# Working through a minibinder interface on a CEPR2-like receptor

The target sequence, from the receptor protein-tyrosine kinase CEPR2-like of Telopea speciosissima: MPATCAARVFQLTRELGHKSDGETIEWLLHPKSEFPCLGQNDFDEGEIPRSLGNLKHLTWLYLAGINLRGLIPQSIFGLKALETLDLSTNSLSGEIPTAISNLQRLNKIELFMNNFTGDIPPELAKLTLLREFDISKNQMSGEIPAEIGNLKNLVVFQLYENYFTGEPPSGFGDLQHLEAFSIYRNNLDGY

The starting minibinder, 64 residues long: MKRYLLEMDVLIADKDFENEEKVTIEEKVTEEDLFKAIDEYLEEIEGLIVKKIKITPRELGENE

In silico complex, binder last:
Amino acid sequence: MPATCAARVFQLTRELGHKSDGETIEWLLHPKSEFPCLGQNDFDEGEIPRSLGNLKHLTWLYLAGINLRGLIPQSIFGLKALETLDLSTNSLSGEIPTAISNLQRLNKIELFMNNFTGDIPPELAKLTLLREFDISKNQMSGEIPAEIGNLKNLVVFQLYENYFTGEPPSGFGDLQHLEAFSIYRNNLDGY
Amino acid sequence: MKRYLLEMDVLIADKDFENEEKVTIEEKVTEEDLFKAIDEYLEEIEGLIVKKIKITPRELGENE
């Protein structure tokens, strides 16, 4: 029962206002009348709220293991400051959109243990800061894009337990920082 | 019905990004209310400068 929503808002306001050296964070006291109340339009059970896209300074988002369903909302791909996205261990579905490349600061993407489908978009290789990518234990398909071999900072690349096909790209052998690379339990060439 | 201790950790900054504050809120919720609680929390921080969000449910035993 969310009887403490107002208390949570007052607690946040107090901590920021009292610890700021005489400065007032006036936007904490602003009426929220222009935002739709999520309580009046309960989202479909377990979906990621679209309002997360309004947190334009967000750098780190962890929503793992909370039984989320549905798609990643398009608004998430406007969070241009995002460095870490962890949505692992849920029941999320759909494909990874090409708009993932909008998030140029991403260094860590954890999407394992969901119901994602489709292929890895080649645009993932535009995320030149990417160090960790894990989409293991999904229903992904298609071939692994050769462009992923261009991700020179890659440390972790986990794709195991999907339906990927074709040959693993040859460029992965040149990734000097790669410490974990797992593609087992797929439909890759040689089986 | 499953019940959870919902821990919500948020890193908030002031307008000048000179100070950051970690705020932790814990709430016991039922599985039915889990997403409503998350949605309401996210709505209440909408106007803040939020740098990090971590939401962690821990399943409660029958005696908790």

The target site includes a strand running from Trp60 to Tyr62, flanking loops that carry Leu55, His57, Leu58 and Ile66, and helical residues such as Val9, Leu12, Phe43 and Leu52. All structures and effects on binding described here are computed predictions, untested by experiment.

Each round mutates the parent sequence, meaning the best binder so far.

## The strands and their surroundings

Problem 1. What does D14F do in a binder loop?

Solution. It ranks lower than the parent sequence and is dropped. Asp14 has no stable target contact, and the variant cannot be placed reliably, so contacts do not explain the loss.

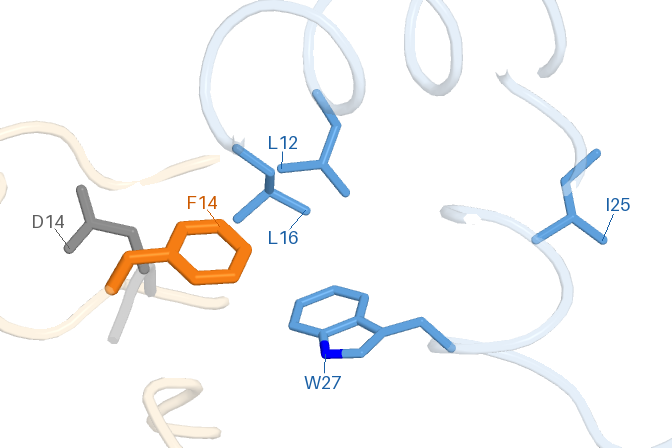
D14F with target Leu12, Leu16, Ile25 and Trp27, showing the old side chain in gray, the new in orange and target residues in blue. The close-ups each come from a single predicted structure, whose polar contacts are dashed; a bond that most other predictions lack is treated as absent in the text.

Problem 2. How do I25V in strand 2 and I55E in strand 3 fare together?

Solution. The pair ranks far lower and is discarded. Binder Ile25 rests against target Arg8, while binder Ile55 meets target Leu63 and pairs its backbone with target Tyr62. The new pose is uncertain. A charge beside leucine is plausibly costly, but the shorter valine may also contribute.

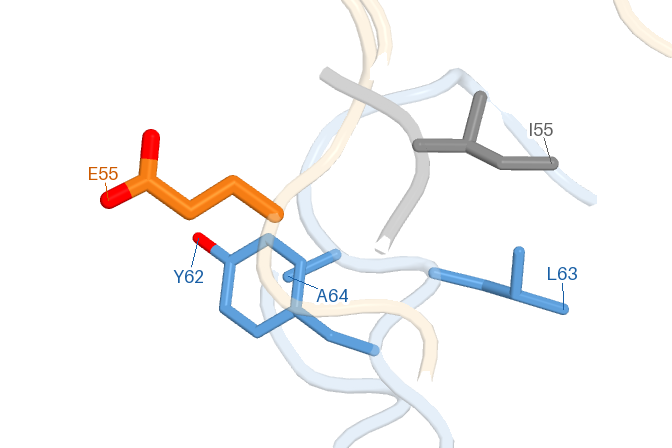
I55E overlaid on the parent pose, with target Tyr62, Leu63 and Ala64.

Problem 3. What follows from V23D in strand 2 with L34V in helix 1?

Solution. The variant ranks far lower, leaving the parent sequence in place. Binder Val23 packs against target Leu12, whereas binder Leu34 only grazes target Ile66. No dependable pose emerges, though aspartate seems a poor partner for leucine.

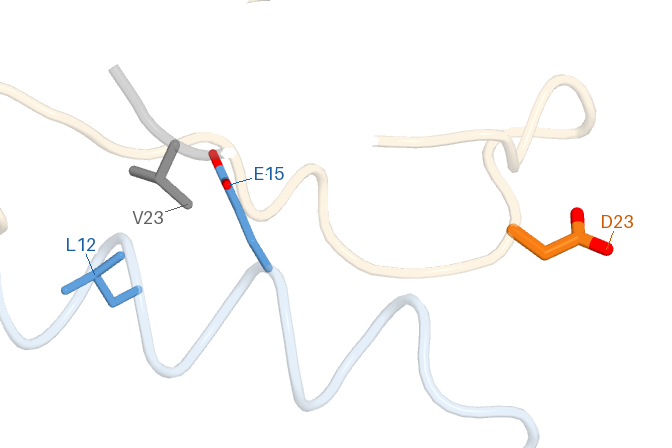
V23D overlaid on the parent pose, with target Leu12 and Glu15.

Problem 4. What about V23E alone?

Solution. This also ranks far lower and is set aside. Its placement is unclear, but position 23 is now isolated as sensitive. Target Leu12 probably favors a nonpolar neighbor, since shielding a carboxylate from water costs energy.

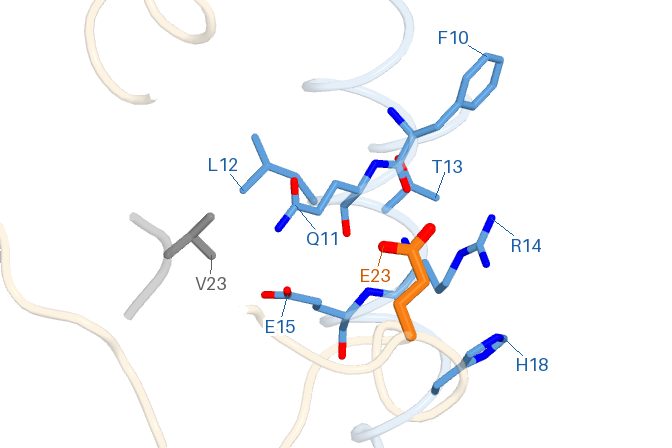
V23E overlaid on the parent pose, with target residues including Leu12, Arg14 and Glu15.

Problem 5. Where does K15I in a loop, with I45W in helix 1, leave the design?

Solution. It ranks about the same, and the parent sequence stays. The pose shifts, and Ile15 reaches target Ala3, where Lys15 has no lasting partner. Binder Ile45 brushes target Leu12 and Leu55, while Trp45 brushes only Leu55. The extra hydrophobic surface brings no net gain.

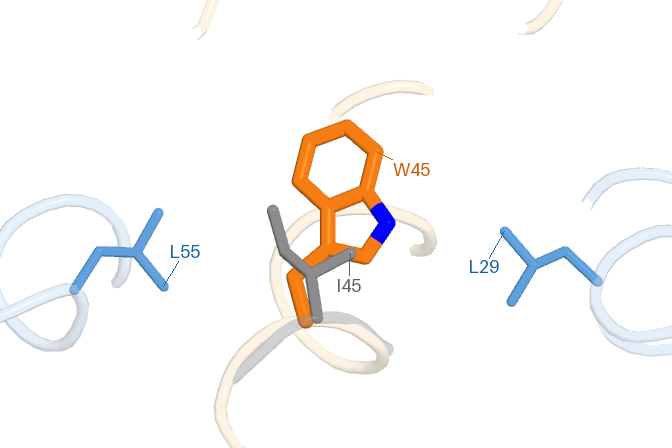
I45W with target Leu29 and Leu55, the old binder overlaid on the new pose.

Problem 6. What happens when V23Q in strand 2 accompanies K51E in strand 3?

Solution. They rank lower and are not kept. Binder Lys51 forms backbone hydrogen bonds with target Thr59 and Trp60, and the variant's contacts are uncertain. Polar glutamine may suit target Leu12 poorly, like the acids before it, but the charge reversal could also matter.

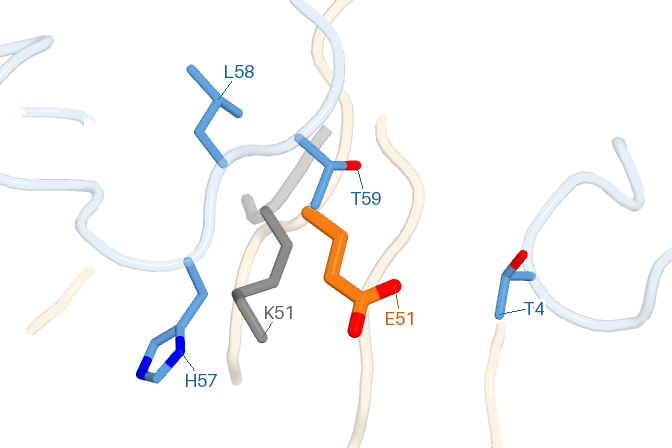
K51E with target Thr4, His57, Leu58 and Thr59.

Problem 7. How does I49M, in the loop before strand 3, combine with K51W?

Solution. The combination ranks lower and is dropped. Binder Ile49 lies against target His57, close to where the two backbones pair. Flexible methionine or bulky tryptophan might disturb this junction, although there is no trustworthy pose to check.

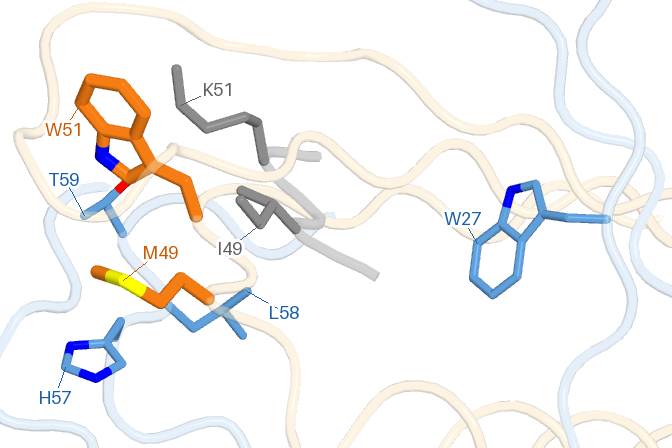
K51W and I49M with target Trp27, His57, Leu58 and Thr59.

Problem 8. What comes of K15M in a loop and T56V in strand 3?

Solution. The ranking is essentially unchanged, so the parent sequence remains. Despite a shifted pose, Met15 finds no regular partner, just like lysine, and Val56 skims target Tyr62 as threonine does. Neither nonpolar replacement adds packing.

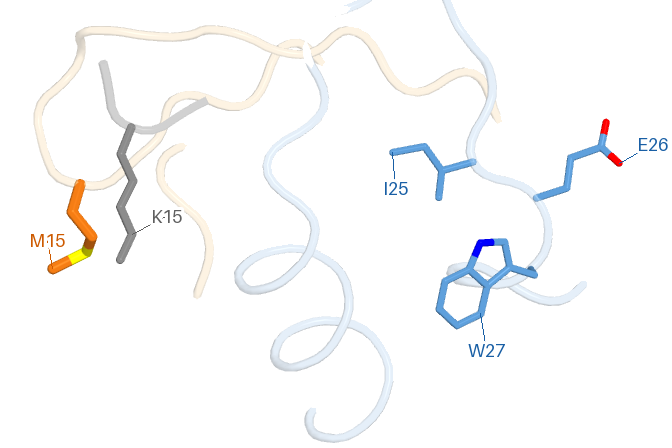
K15M with target Ile25, Glu26 and Trp27.

## The helix face and the interface rim

Problem 9. What is the effect of F35E in helix 1 with L48F in the following loop?

Solution. This variant ranks lower and is discarded. Binder Phe35 covers target Gly46, Ile66, Asn67 and Leu68, and binder Leu48 touches target Leu12. Losing the broad ring at 35 or crowding position 48 could be responsible, but the new arrangement is unresolved.

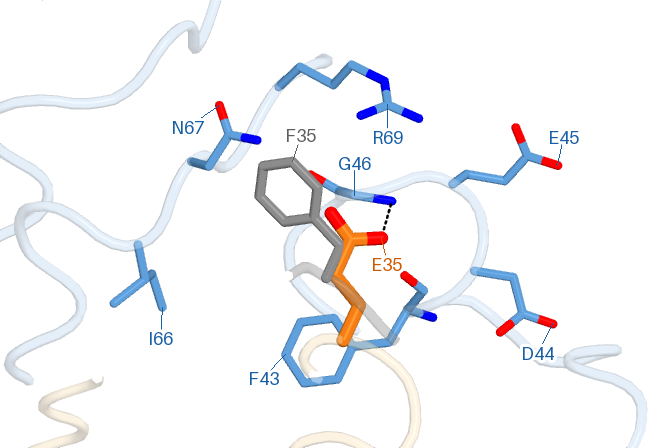
F35E with target residues including Phe43, Gly46, Ile66 and Asn67.

Problem 10. How do D16Q in a loop and T56S in strand 3 compare with the parent sequence?

Solution. Together they rank higher, and both are carried forward. Neither Asp16 nor Gln16 holds a steady contact, and Ser56 loses threonine's faint touch on target Tyr62. As the pose shifts, target Arg8 gains a salt bridge from binder Glu40 and a hydrogen bond from binder Tyr41, while binder Phe35 leaves target Ile66 and Asn67. The benefit may therefore be indirect, and neither mutation can be credited alone.

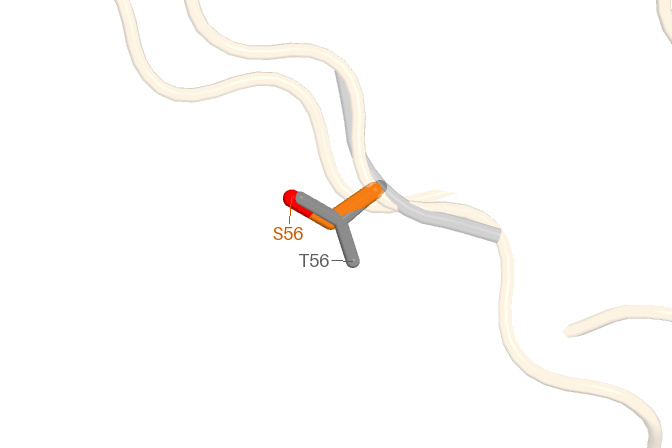
T56S with the old binder overlaid on the new pose and no target residue close enough to draw.

Problem 11. What does L42F do in helix 1?

Solution. It ranks far lower than the new parent sequence, so leucine stays. Binder Leu42 nestles against target Pro49 and Leu52, whereas the variant has no reliable placement. Both side chains are hydrophobic, which suggests that the ring's size or shape does not fit.

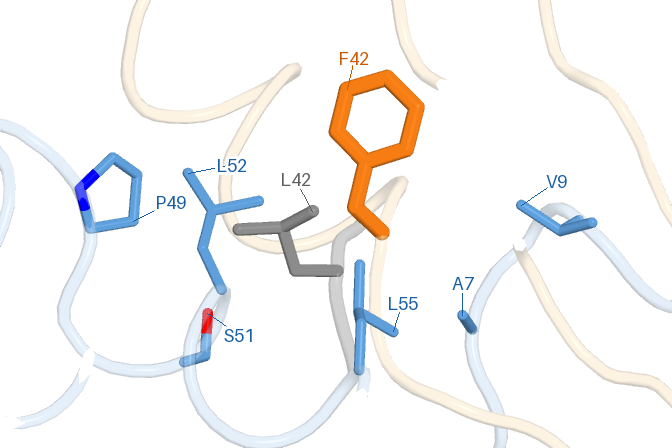
L42F with target residues including Val9, Pro49, Leu52 and Leu55.

Problem 12. How does the design respond to E20R in strand 2?

Solution. The charge reversal ranks far lower and is dropped. Binder Glu20 only grazes target Gly17, and the variant's pose is uncertain. So slight a contact does not explain so large a loss.

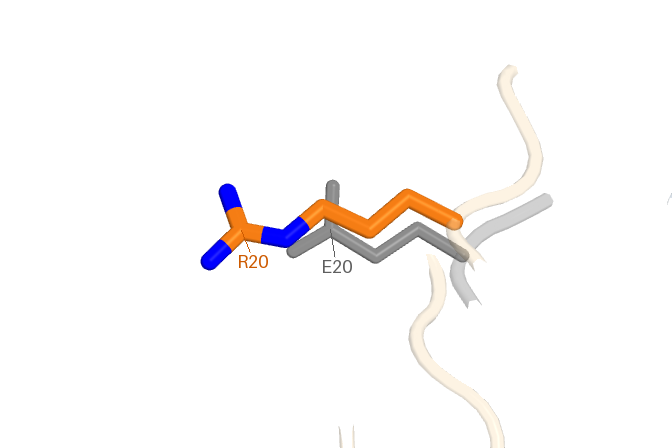
E20R, with no target residue close enough to draw.

Problem 13. What results from Y41H and I45V, both in helix 1?

Solution. The pair ranks lower, and neither is kept. Binder Tyr41 hydrogen-bonds to target Arg8 and packs against it and target Phe10, while binder Ile45 lightly touches target Leu55. Neither smaller replacement keeps a steady contact. In the shifted pose, binder Phe35 regains target Ile66, but binder Glu27 and Glu40 lose their salt bridges to target Arg8. Loosening this polar network may account for the decline.

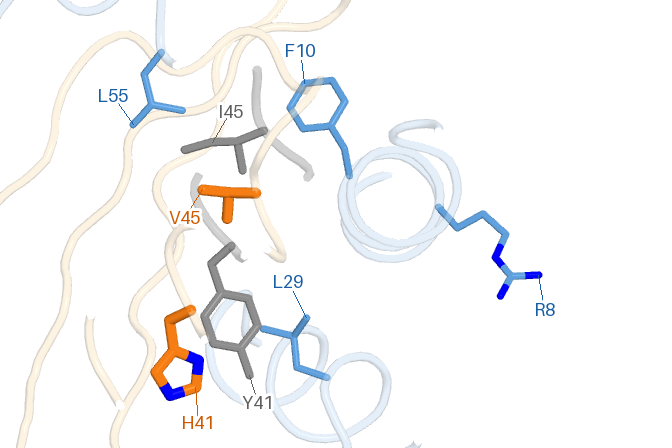
Y41H and I45V with target Arg8, Phe10, Leu29 and Leu55.

## Strand 3 and the neighboring helix

Problem 14. What happens with E40P in helix 1 and I53P in strand 3?

Solution. The prolines rank far lower and are discarded. Binder Glu40 forms a salt bridge with target Arg8. Binder Ile53 packs among target Leu55, Leu58 and Leu61 and shares backbone hydrogen bonds with target Trp60 and Tyr62. Proline lacks the amide hydrogen that helices and sheets use, so either element could be disrupted, though no clear pose shows which.

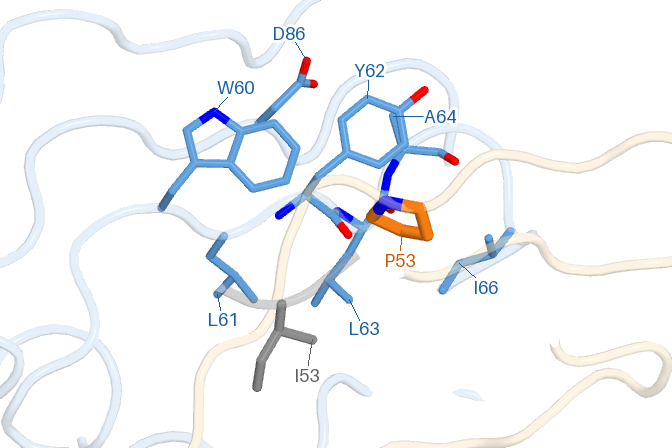
I53P overlaid on the parent pose, with target residues including Trp60, Leu61 and Tyr62.

Problem 15. What does P57L do at the far end of strand 3?

Solution. It ranks far higher and joins the parent sequence. Binder Leu57 packs against target Ile66, as proline does. With a shift in pose, binder Ile55 also reaches that isoleucine and binder Phe35 regains target Asn67, although binder Tyr41 loses its hydrogen bond to target Arg8. Leucine's longer nonpolar side chain and freer backbone may help the strand settle against this target loop.

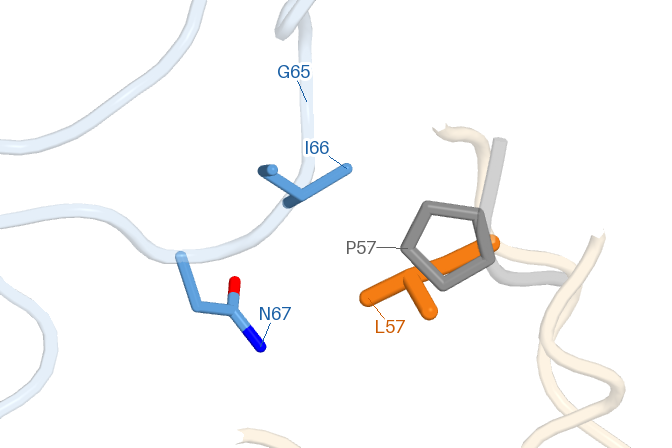
P57L with target Gly65, Ile66 and Asn67, the old binder overlaid on the new pose.

Problem 16. How does E40D in helix 1 fare?

Solution. It ranks about level and is not adopted. In the current parent sequence, binder Glu40 merely brushes target Gln40. The shorter Asp40 forms a salt bridge with target Arg8 as the pose moves. An added ion pair need not improve predicted binding, perhaps because both charges give up contact with water.

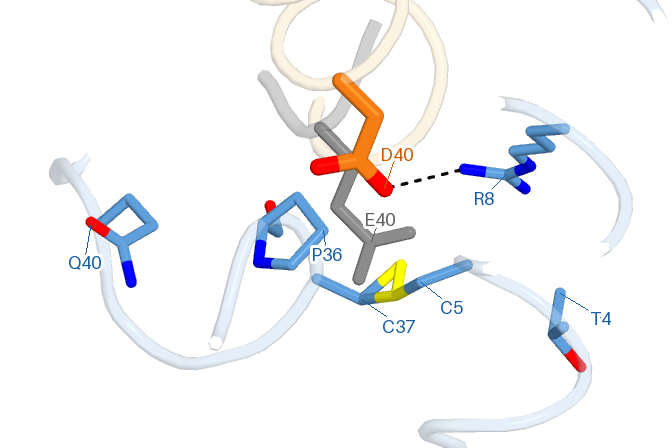
E40D with target residues including Cys5, Arg8 and Gln40.

Problem 17. What follows from E46H in helix 1 and V50K in the loop after it?

Solution. This pair ranks far lower, so the parent sequence stands. Binder Glu46 has only glancing contacts with target Cys37, Leu38, Ser51 and Leu55. Binder Val50 sits against target Leu55 and bonds backbone to backbone with target Leu58. Placing charged lysine among these leucines is a plausible cause, but the pose is uncertain and histidine may contribute.

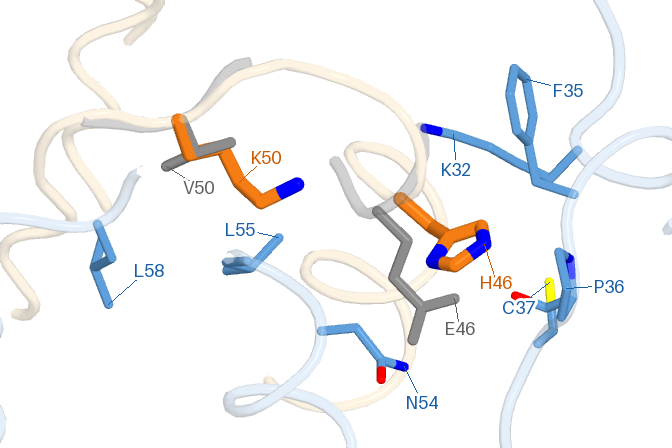
E46H and V50K overlaid on the parent pose, with target residues including Cys37, Leu55 and Leu58.

## The interface as a whole

The best design carries D16Q, T56S and P57L, ranks far higher than the start and has a confidently predicted interface.

Its sequence: MKRYLLEMDVLIADKQFENEEKVTIEEKVTEEDLFKAIDEYLEEIEGLIVKKIKISLRELGENE

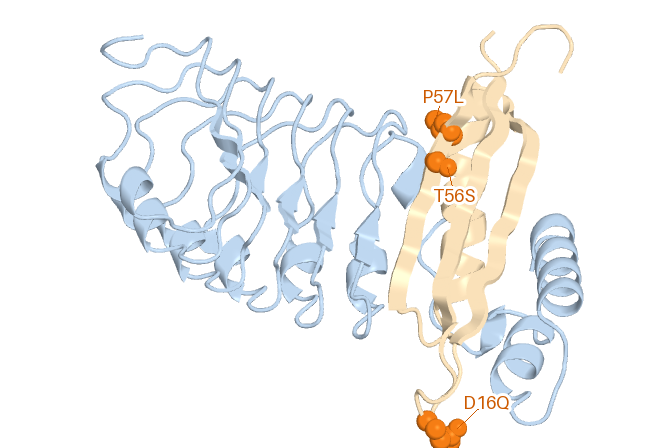
The final complex, with the target pale blue, the binder pale orange and side chains that differ from the start as orange spheres.

The predictions favor a binder whose backbone at positions 50, 51, 53 and 55 pairs with the target stretch from Leu58 to Tyr62. Aliphatic side chains at 50, 53, 55 and 57 cover the target's leucines and Ile66, with leucine at 57 giving the clearest single gain. Binder Lys52 and Lys54 lay their long chains against target Trp60, while binder Phe17 and Ile49 meet target His57.

On the helix, the favored design keeps an aromatic ring at 35 near target Phe43, leucine at 42 against target Pro49 and Leu52, and glutamate at 44 beside target Cys5, Val9 and Lys32. Binder Glu20 and Val23 are also worth keeping, although neither is among the final design's main contacts.

The predictions argue against arginine at 20, glutamate at 23 and phenylalanine at 42. Less certainly, since the evidence comes from paired mutations, they also disfavor charges at 35, 50 and 55 and prolines within the helix or the paired strand.